Engineer: What is the target?

Analyst: It is subunit IIA of a PTS sugar transporter from Clostridia, possibly just one domain. The site combines helices and loops, mixing hydrophobic and charged side chains.

Engineer: The target sequence is MAGIQLHTDADLVEVSLEAETSEQVIRELGKRVLAKGYIDEEFIENLLAREKEFPTGLETVYPIAIPHVGGHCHKSFLAVAVLKKPVTFMAMEGTGKELDVRCVFLFGITDPQHQVEVLKKFIFAFREEENLKKIHEATEKNEILNILKTLLDDGLVVDNVVKEAKC

The starting nanobody is QVQLVESGGALVQPGGSLRLSCAASGFTVRYEPMRWYRQAPGKEREWVAGMVLDGLRLSYEDSVKGRFTISRDDARNTVYLQMNSLKPEDTAVYYCNVWYGGAYWGQGTQVTVSS

The predicted pose of the binder on its target:
């Protein structure tokens, strides 16, 4: 929806992340976002607490997870990992069902009142199983970035990784 | 201030029905994951039903499927649990639960099913 823009770049995308647990995935992506200055350490701990109590696994043909928390975020962002091996996330319905997740979409929003709009965009974009299949099969970060830009359109800003100018 | 207040618990006979309410303030229930839990005497709190994604996904613990229905009234900012065909094993304190910048719980409402 208009007015919500998630920032991402090649530093926030991993095409083959190795991890054993959902906590490791969240911490690894969170460290990258922390390095961008978009969050502080408290945000990562809040993500972990949220995921434990209100998990974000979404059961589709290609199960995904969408870790997120409202607030304590300095810039709205999206970080993405395609996992080398499936990692267990729990289903968001709270059933206790375990999902073998290969794609993780971790995001934060500066204005939590719009969090539901972002969630709805993810659900809509990933209704089409072919979109997830393309992401699963991607071998380069730019492939994932291009797919996400197409799916999220004006809801995603792909920033250039800017090298500090040499004088 | 985030607050959840459960109501509607009562003593009912087996086979009876009750509707529990969870009135929310300080946030909009439509946009947040909402759940019902219950705790029988001497037992751990257990998940009963959930509503996520603006009500697009509803879920139930196996022993209550087909008997319990979670629903929402957006105008009243209230989540409901309709409980039909009640059994003695449904006797518990029922809690609603939300995540809104932290986990919040109501005070609970007692449901007792006995002849």
């Amino acid at each position: 929806m208009a007015g919500i823009q998630l920032h991402t770049d090649a530093d926030l995308v991993e095409v083959s992340l190795e991890a054993e647990t959902s906590e490791q995935v969240i911490r690894e992506l969170g460290k990258r976002v922390l390095a961008k200055g978009y969050i502080d350490e408290e945000f990562i701990e809040n993500l972990l607490a949220r995921e434990k109590e209100f998990p974000t696994g979404l059961e589709t043909v290609y199960p995904i997870a969408i870790p997120h928390v409202g607030g304590h975020c300095h810039k709205s962002f999206l970080a993405v990992a395609v996992l080398k091996k499936p990692v267990t996330f729990m289903a968001m319905e709270g059933t206790g069902k375990e999902l073998d997740v290969r794609c993780v979409f971790l995001f934060g929003i500066t204005d939590p009142q719009h969090q539901v709009e972002v969630l709805k965009k993810f659900i809509f974009a990933f209704r089409e199983e072919e979109n997830l299949k393309k992401i699963h099969e991607a071998t380069e970060k730019n492939e994932i970035l291009n797919i996400l830009k197409t799916l999220l359109d004006d809801g995603l800003v792909v920033d250039n990784v800017v090298k500090e100018a040499k004088c | 201030q985030v607050q959840l207040v459960e109501s509607g618990g009562a003593l009912v006979q087996p086979g009876g029905s009750l509707r529990l309410s969870c009135a929310a303030s300080g946030f909009t229930v439509r946009y947040e994951p909402m759940r019902w839990y219950r705790q029988a005497p001497g037992k751990e709190r257990e998940w009963v039903a959930g509503m996520v994604l603006d009500g697009l996904r509803l879920s139930y613990e196996d022993s209550v499927k087909g008997r319990f229905t979670i629903s929402r009234d957006d105008a009243r900012n209230t989540v409901y649990l309709q409980m039909n065909s009640l059994k003695p094993e449904d006797t518990a304190v029922y809690y609603c639960n939300v995540w809104y910048g932290g986990a919040y719980w109501g005070q609970g409402t007692q449901v007792t099913v006995s002849s």

How should I read the results?

Analyst: All structures and effects on binding are a model's predictions, presumably sensible but never measured. Numbering runs sequentially along each chain, not by an antibody scheme. Each variant is compared with the template, the best design so far.

Engineer: What does Y31I do in the binder's CDR1?

Analyst: The predicted effect is positive, and it becomes the template. Tyrosine rests against target V116, whereas isoleucine finds no lasting partner, so the contacts don't explain the gain.

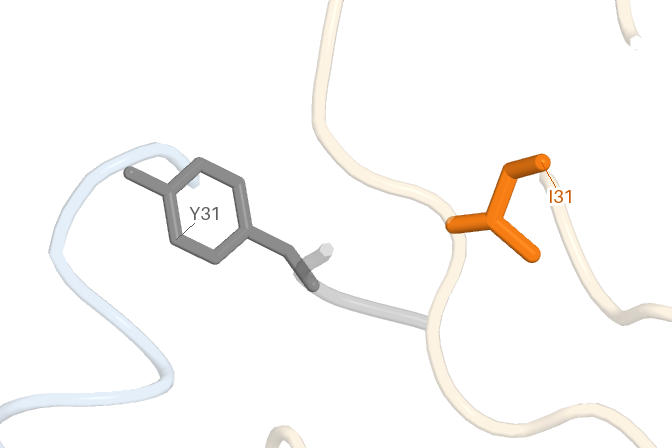
Y31I, with the old binder overlaid on the new pose and no target residue near enough to draw; close-ups show old side chains gray, new ones orange and target residues blue. In every panel, a dashed line is a polar contact in that particular model; the discussion ignores those that don't recur across predictions.

Engineer: And S59L in CDR2?

Analyst: That variant is far less likely to bind, by the model. Both side chains touch target E93. Leucine may sit poorly beside the carboxylate in these surroundings.

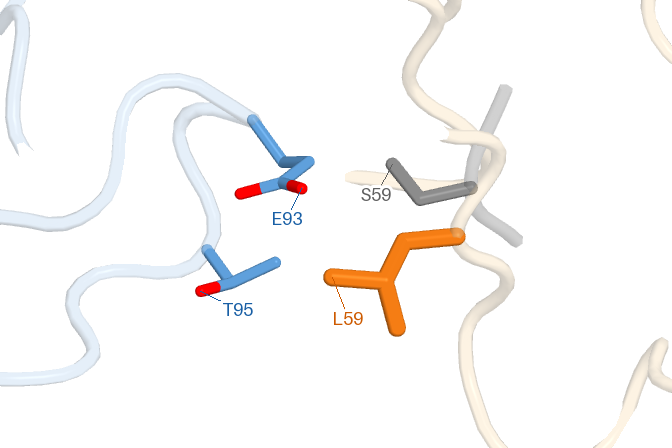
S59L with target E93 and T95.

Engineer: What about E32Q in CDR1?

Analyst: The predicted effect is strongly negative. Glutamate grazes target Q115 and L119, glutamine only Q115, and binder I31 gains target V116. Such small shifts explain little, though the lost charge may matter.

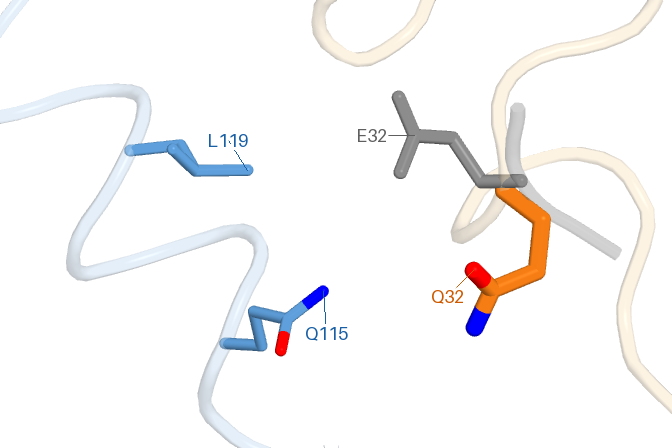
E32Q with target Q115 and L119.

Engineer: How does L53P fare in CDR2?

Analyst: By the model, it is much less likely to bind, with no reliable placement. Leucine lies against target M92, L119 and I123. Proline probably cannot reach across that hydrophobic patch, and it constrains the backbone.

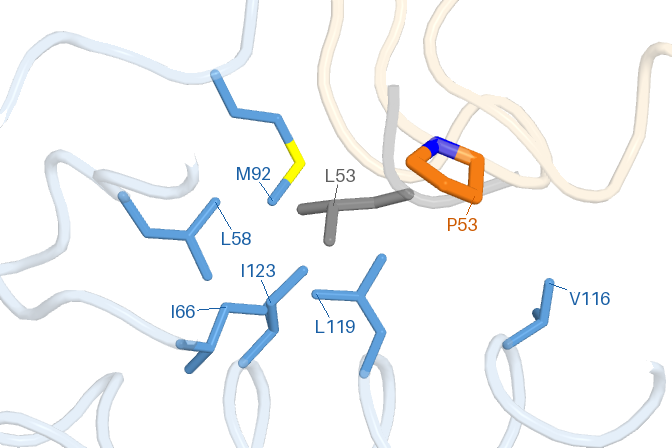
L53P with target residues including M92, L119 and I123.

Engineer: What does A103H do in CDR3?

Analyst: Its predicted effect is sharply negative. Alanine sits against target E53, while the histidine variant has no dependable pose. There may be too little room for a ring.

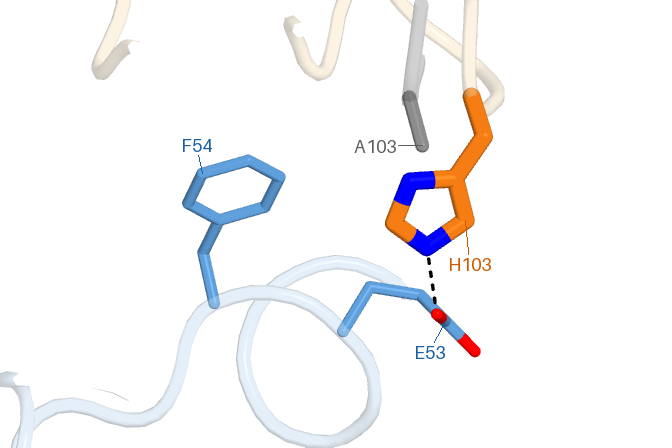
A103H with target E53 and F54.

Engineer: And P33I in CDR1?

Analyst: The predicted effect is neutral, so proline stays. Isoleucine keeps target F54 but trades target R50 for M92. Binder E32 gains a salt bridge to target R50, while binder W99 loses target A49 and E53, so the changes may cancel.

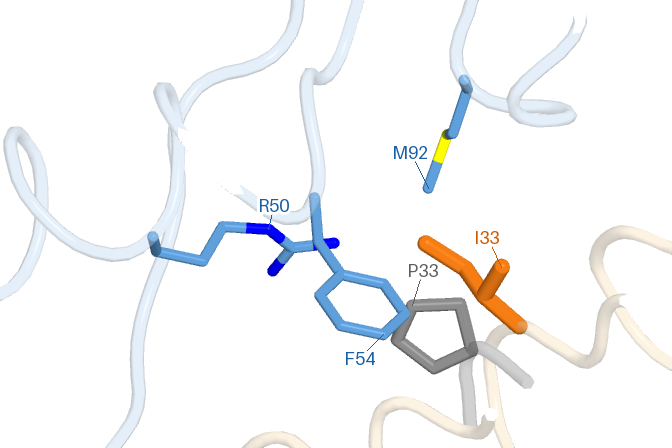
P33I with target R50, F54 and M92.

Engineer: What happens with L56T in CDR2?

Analyst: It is less likely to bind, by the model. Leucine leans on target K120, whereas the shorter, more polar threonine only brushes target I123. Leucine may better cover the lysine's hydrocarbon stem, though other contacts shift too.

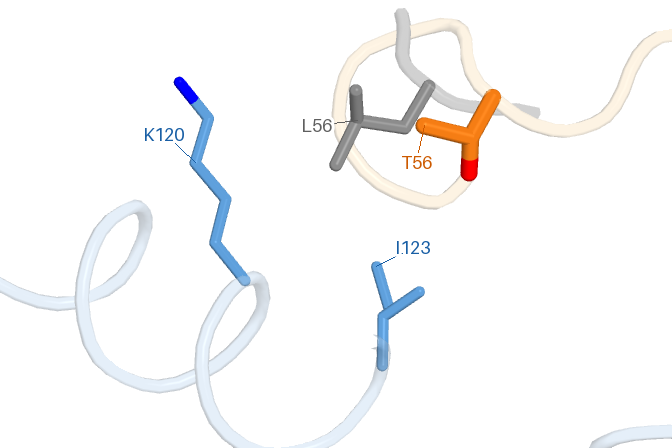
L56T with target K120 and I123.

Engineer: How about R35I in CDR1?

Analyst: The predicted effect is negative. Arginine hydrogen-bonds to the backbone of target E53 and E93 and touches F54 and G94. Isoleucine keeps only F54, and a purely nonpolar group may be a poor neighbour for that backbone.

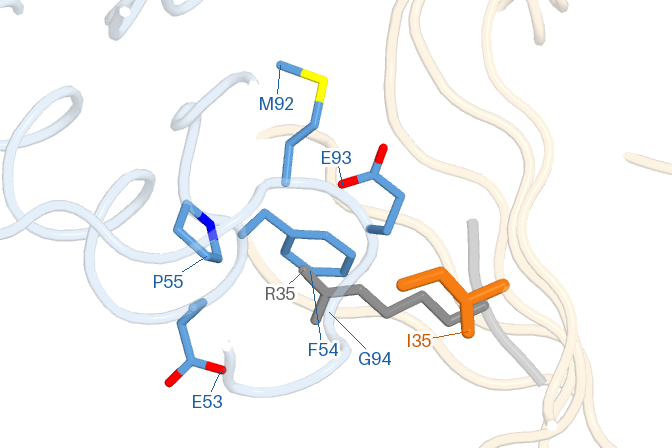
R35I with target residues including E53, F54, E93 and G94.

Engineer: And S59P in CDR2?

Analyst: The model makes it far less likely to bind and cannot place it reliably. Serine touches target E93. Proline removes both the hydroxyl and the backbone NH, and may distort this stretch.

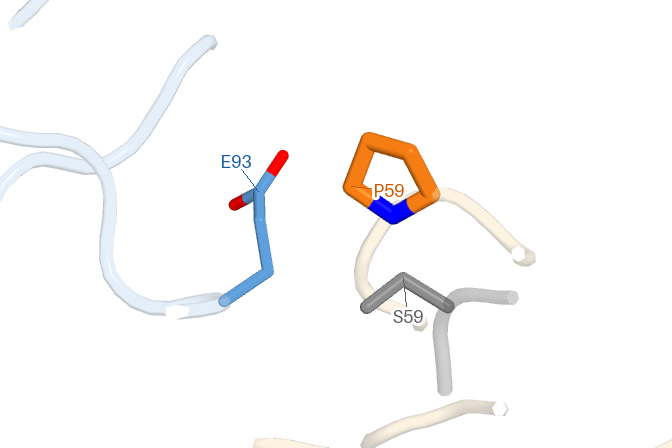
S59P with target E93.

Engineer: What does N97M do in CDR3?

Analyst: Here the predicted effect is negative. Methionine keeps asparagine's contact with target F54 and adds E53, but binder W47 loses a hydrogen bond to target E93's backbone and binder L56 leaves target K120. Despite new contacts elsewhere, the longer side chain may unsettle the fit.

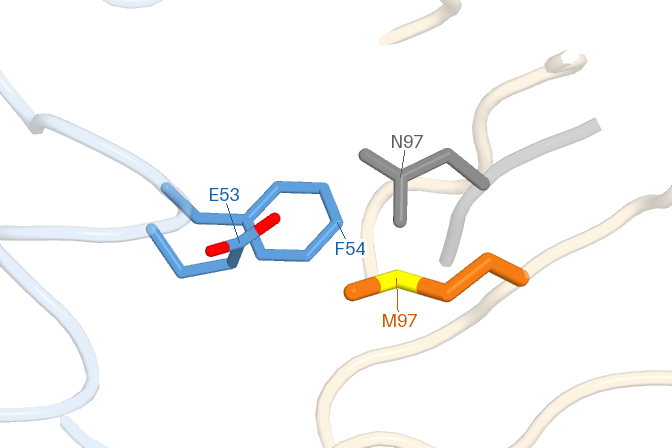
N97M with target E53 and F54.

Engineer: What about R35H in CDR1?

Analyst: It is more likely to bind, by the model, and joins the template. Histidine retains only target F54, while binder S59 gains a hydrogen bond to target E93. Arginine's backbone bonds therefore seem dispensable. Unlike isoleucine, a polar ring may suit both the phenyl group and the nearby backbone.

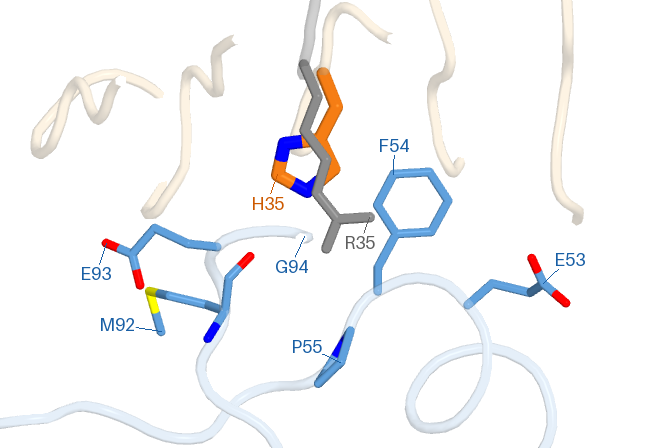
R35H with target residues including E53, F54, E93 and G94.

Engineer: And L56P in CDR2?

Analyst: The predicted effect is heavily negative, with no trustworthy pose. In this template, leucine spans target V116, L119, K120 and I123. Like threonine, proline probably lacks the reach to cover that helix face.

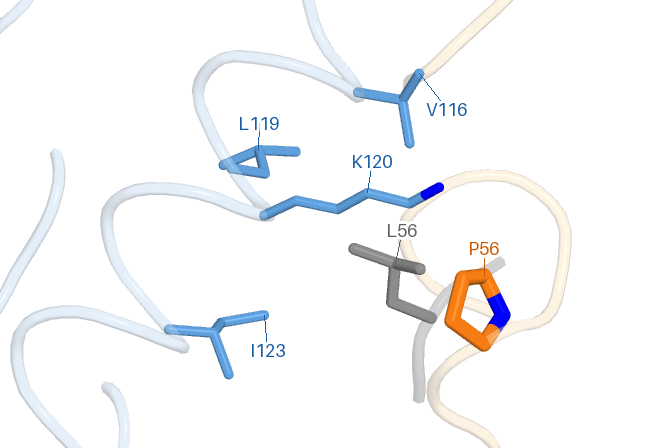
L56P, overlaid on the template's pose, with target V116, L119, K120 and I123.

Engineer: How does D54P fare in CDR2?

Analyst: Its predicted effect is positive, making it the template. Proline touches target V116 more lightly than aspartate does, but binder L53, R57 and W99 gain target I66, L58 and E53, respectively. Proline may hold the loop in a shape that helps its neighbours.

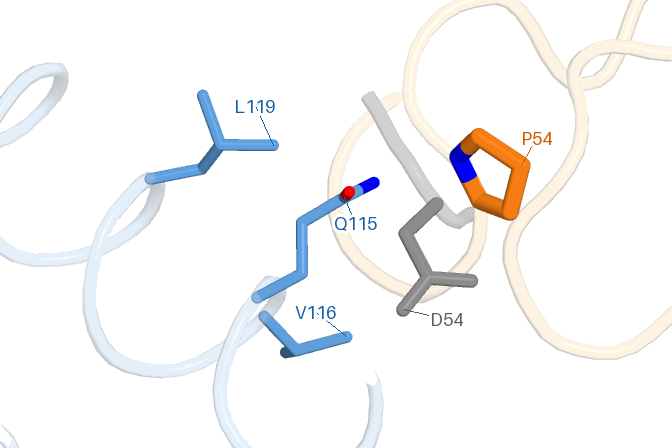
D54P with target Q115, V116 and L119.

Engineer: What about I31L + H35M + P54F + N97Q, across all the CDRs?

Analyst: That variant is much less likely to bind, by the model, and has no reliable placement. In the template, binder I31 meets target P112 and Q115, binder H35 and N97 touch target F54, and binder P54 skims target V116. Added bulk may disrupt these, but no single edit can be blamed.

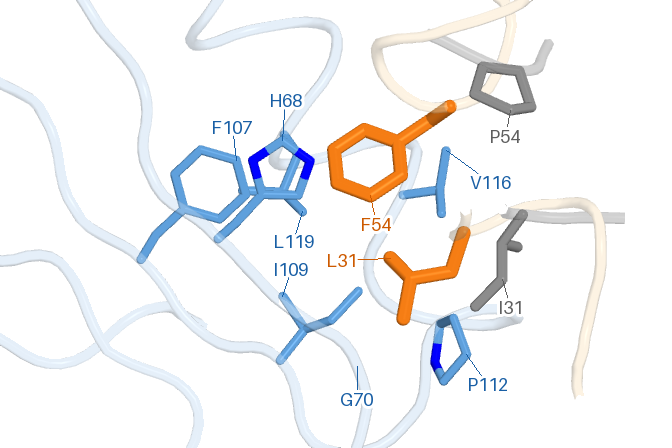
I31L + P54F with target residues including F107, I109, P112 and V116.

Engineer: And L53F + P54S + R57Y + S59Q in CDR2?

Analyst: The predicted effect is strongly negative, and the pose is uncertain. The edits replace binder L53, which meets target I66 and M92, and the proline beside it. They also replace binder R57 and S59, which form a salt bridge and a hydrogen bond with target E93. Crowding or lost polar pairing could be responsible.

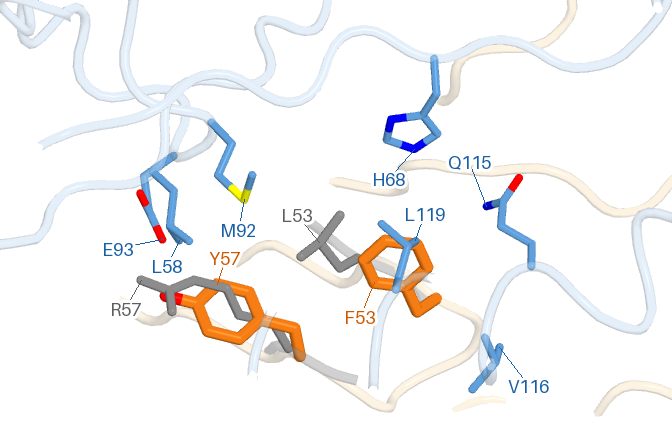
L53F + R57Y, overlaid on the template's pose, with target residues including L58, H68, M92 and E93.

Engineer: What does S59L do on the current template?

Analyst: By the model, it is far less likely to bind, and no dependable pose emerges. Leucine cannot supply serine's hydrogen bond to target E93, and here nothing seems to compensate.

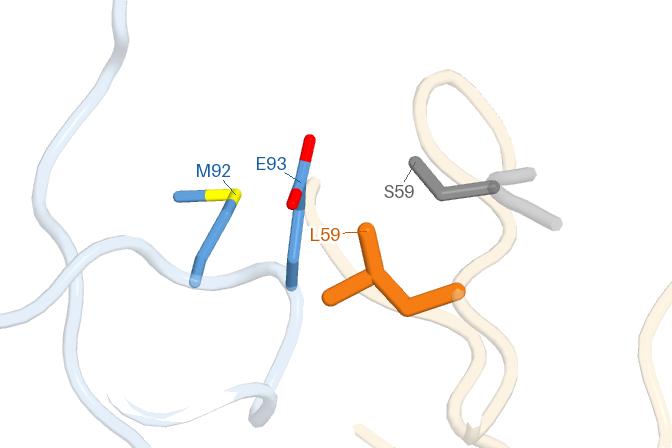
S59L with target M92 and E93.

Engineer: How about V52D + P54D + R57I + S59L in CDR2?

Analyst: The predicted effect is positive, and this becomes the template. Binder D52 keeps valine's contact with target M92, adding a salt bridge to target R50 and a hydrogen bond to H68. Binder I57 gives up arginine's salt bridge with target E93 to lie against M92 and I123. Binder L59 touches target M92 and E93, while the restored binder D54 only grazes target V116.

Engineer: Why would that leucine be tolerated now?

Analyst: Perhaps binder I57 and L59 form a joint hydrophobic surface over target M92, which would make leucine's value depend on its neighbours. The edits arrive together, so this variant cannot apportion credit.

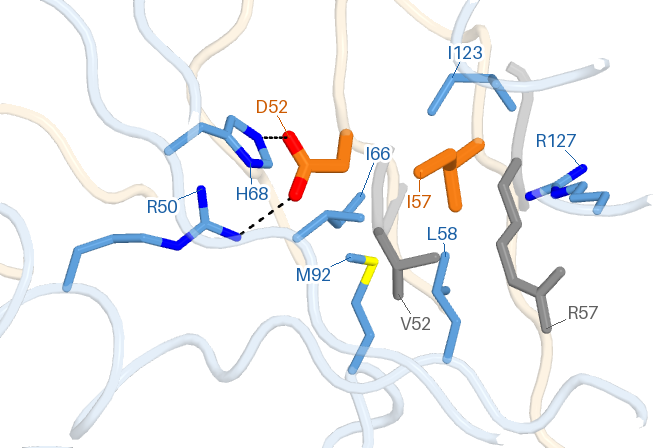
V52D + R57I with target residues including R50, H68, M92 and I123.

Engineer: And D52N in CDR2?

Analyst: It is less likely to bind, by the model, so aspartate stays. Asparagine still touches target M92, but the salt bridge to target R50 becomes a hydrogen bond, and the bond to H68 disappears. Since the side chains are similar in size, this suggests the carboxylate itself matters.

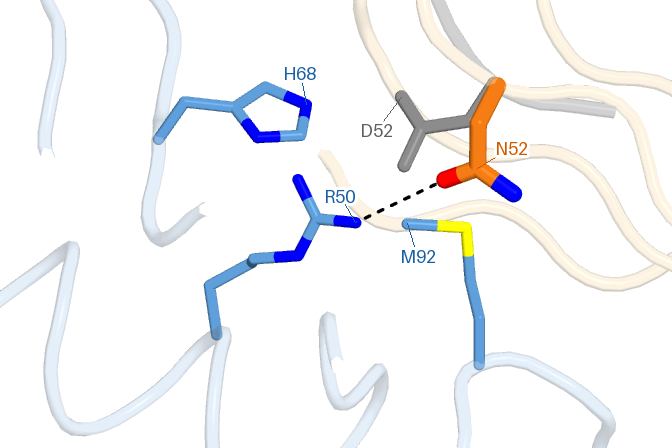
D52N with target R50, H68 and M92.

Engineer: Which design is best overall?

Analyst: It carries Y31I + R35H + V52D + R57I + S59L, with position 54 back at aspartate. By the model, it is far more likely to bind than the starting nanobody, and its interface is predicted with confidence.

Its sequence is QVQLVESGGALVQPGGSLRLSCAASGFTVRIEPMHWYRQAPGKEREWVAGMDLDGLILLYEDSVKGRFTISRDDARNTVYLQMNSLKPEDTAVYYCNVWYGGAYWGQGTQVTVSS

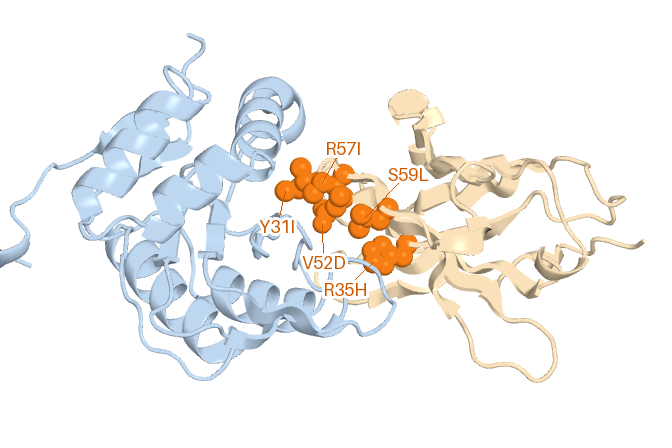
The final complex, with the target pale blue, the binder pale orange and side chains that differ from the start as orange spheres.

Engineer: So what does this target want from a binder?

Analyst: The predictions favor an acid at binder position 52, facing target R50 and H68, amid aliphatic side chains. Binder L53 meets target H68, F107 and I123, binder L56 covers target L119 and K120, and binder I57 and L59 share target M92.

Around target F54, they favor histidine at binder 35, asparagine at 97 and proline or isoleucine at 33, alongside binder W99. At the edges, binder I31 meets target I109, and framework W47 lies against the target loop from E93 to T95.

They disfavor proline at binder 53, 56 or 59, threonine at 56, isoleucine at 35, methionine at 97, histidine at 103, and swapping the acid at 32 or 52 for its amide. Leucine at 59 is favored only together with the other CDR2 edits.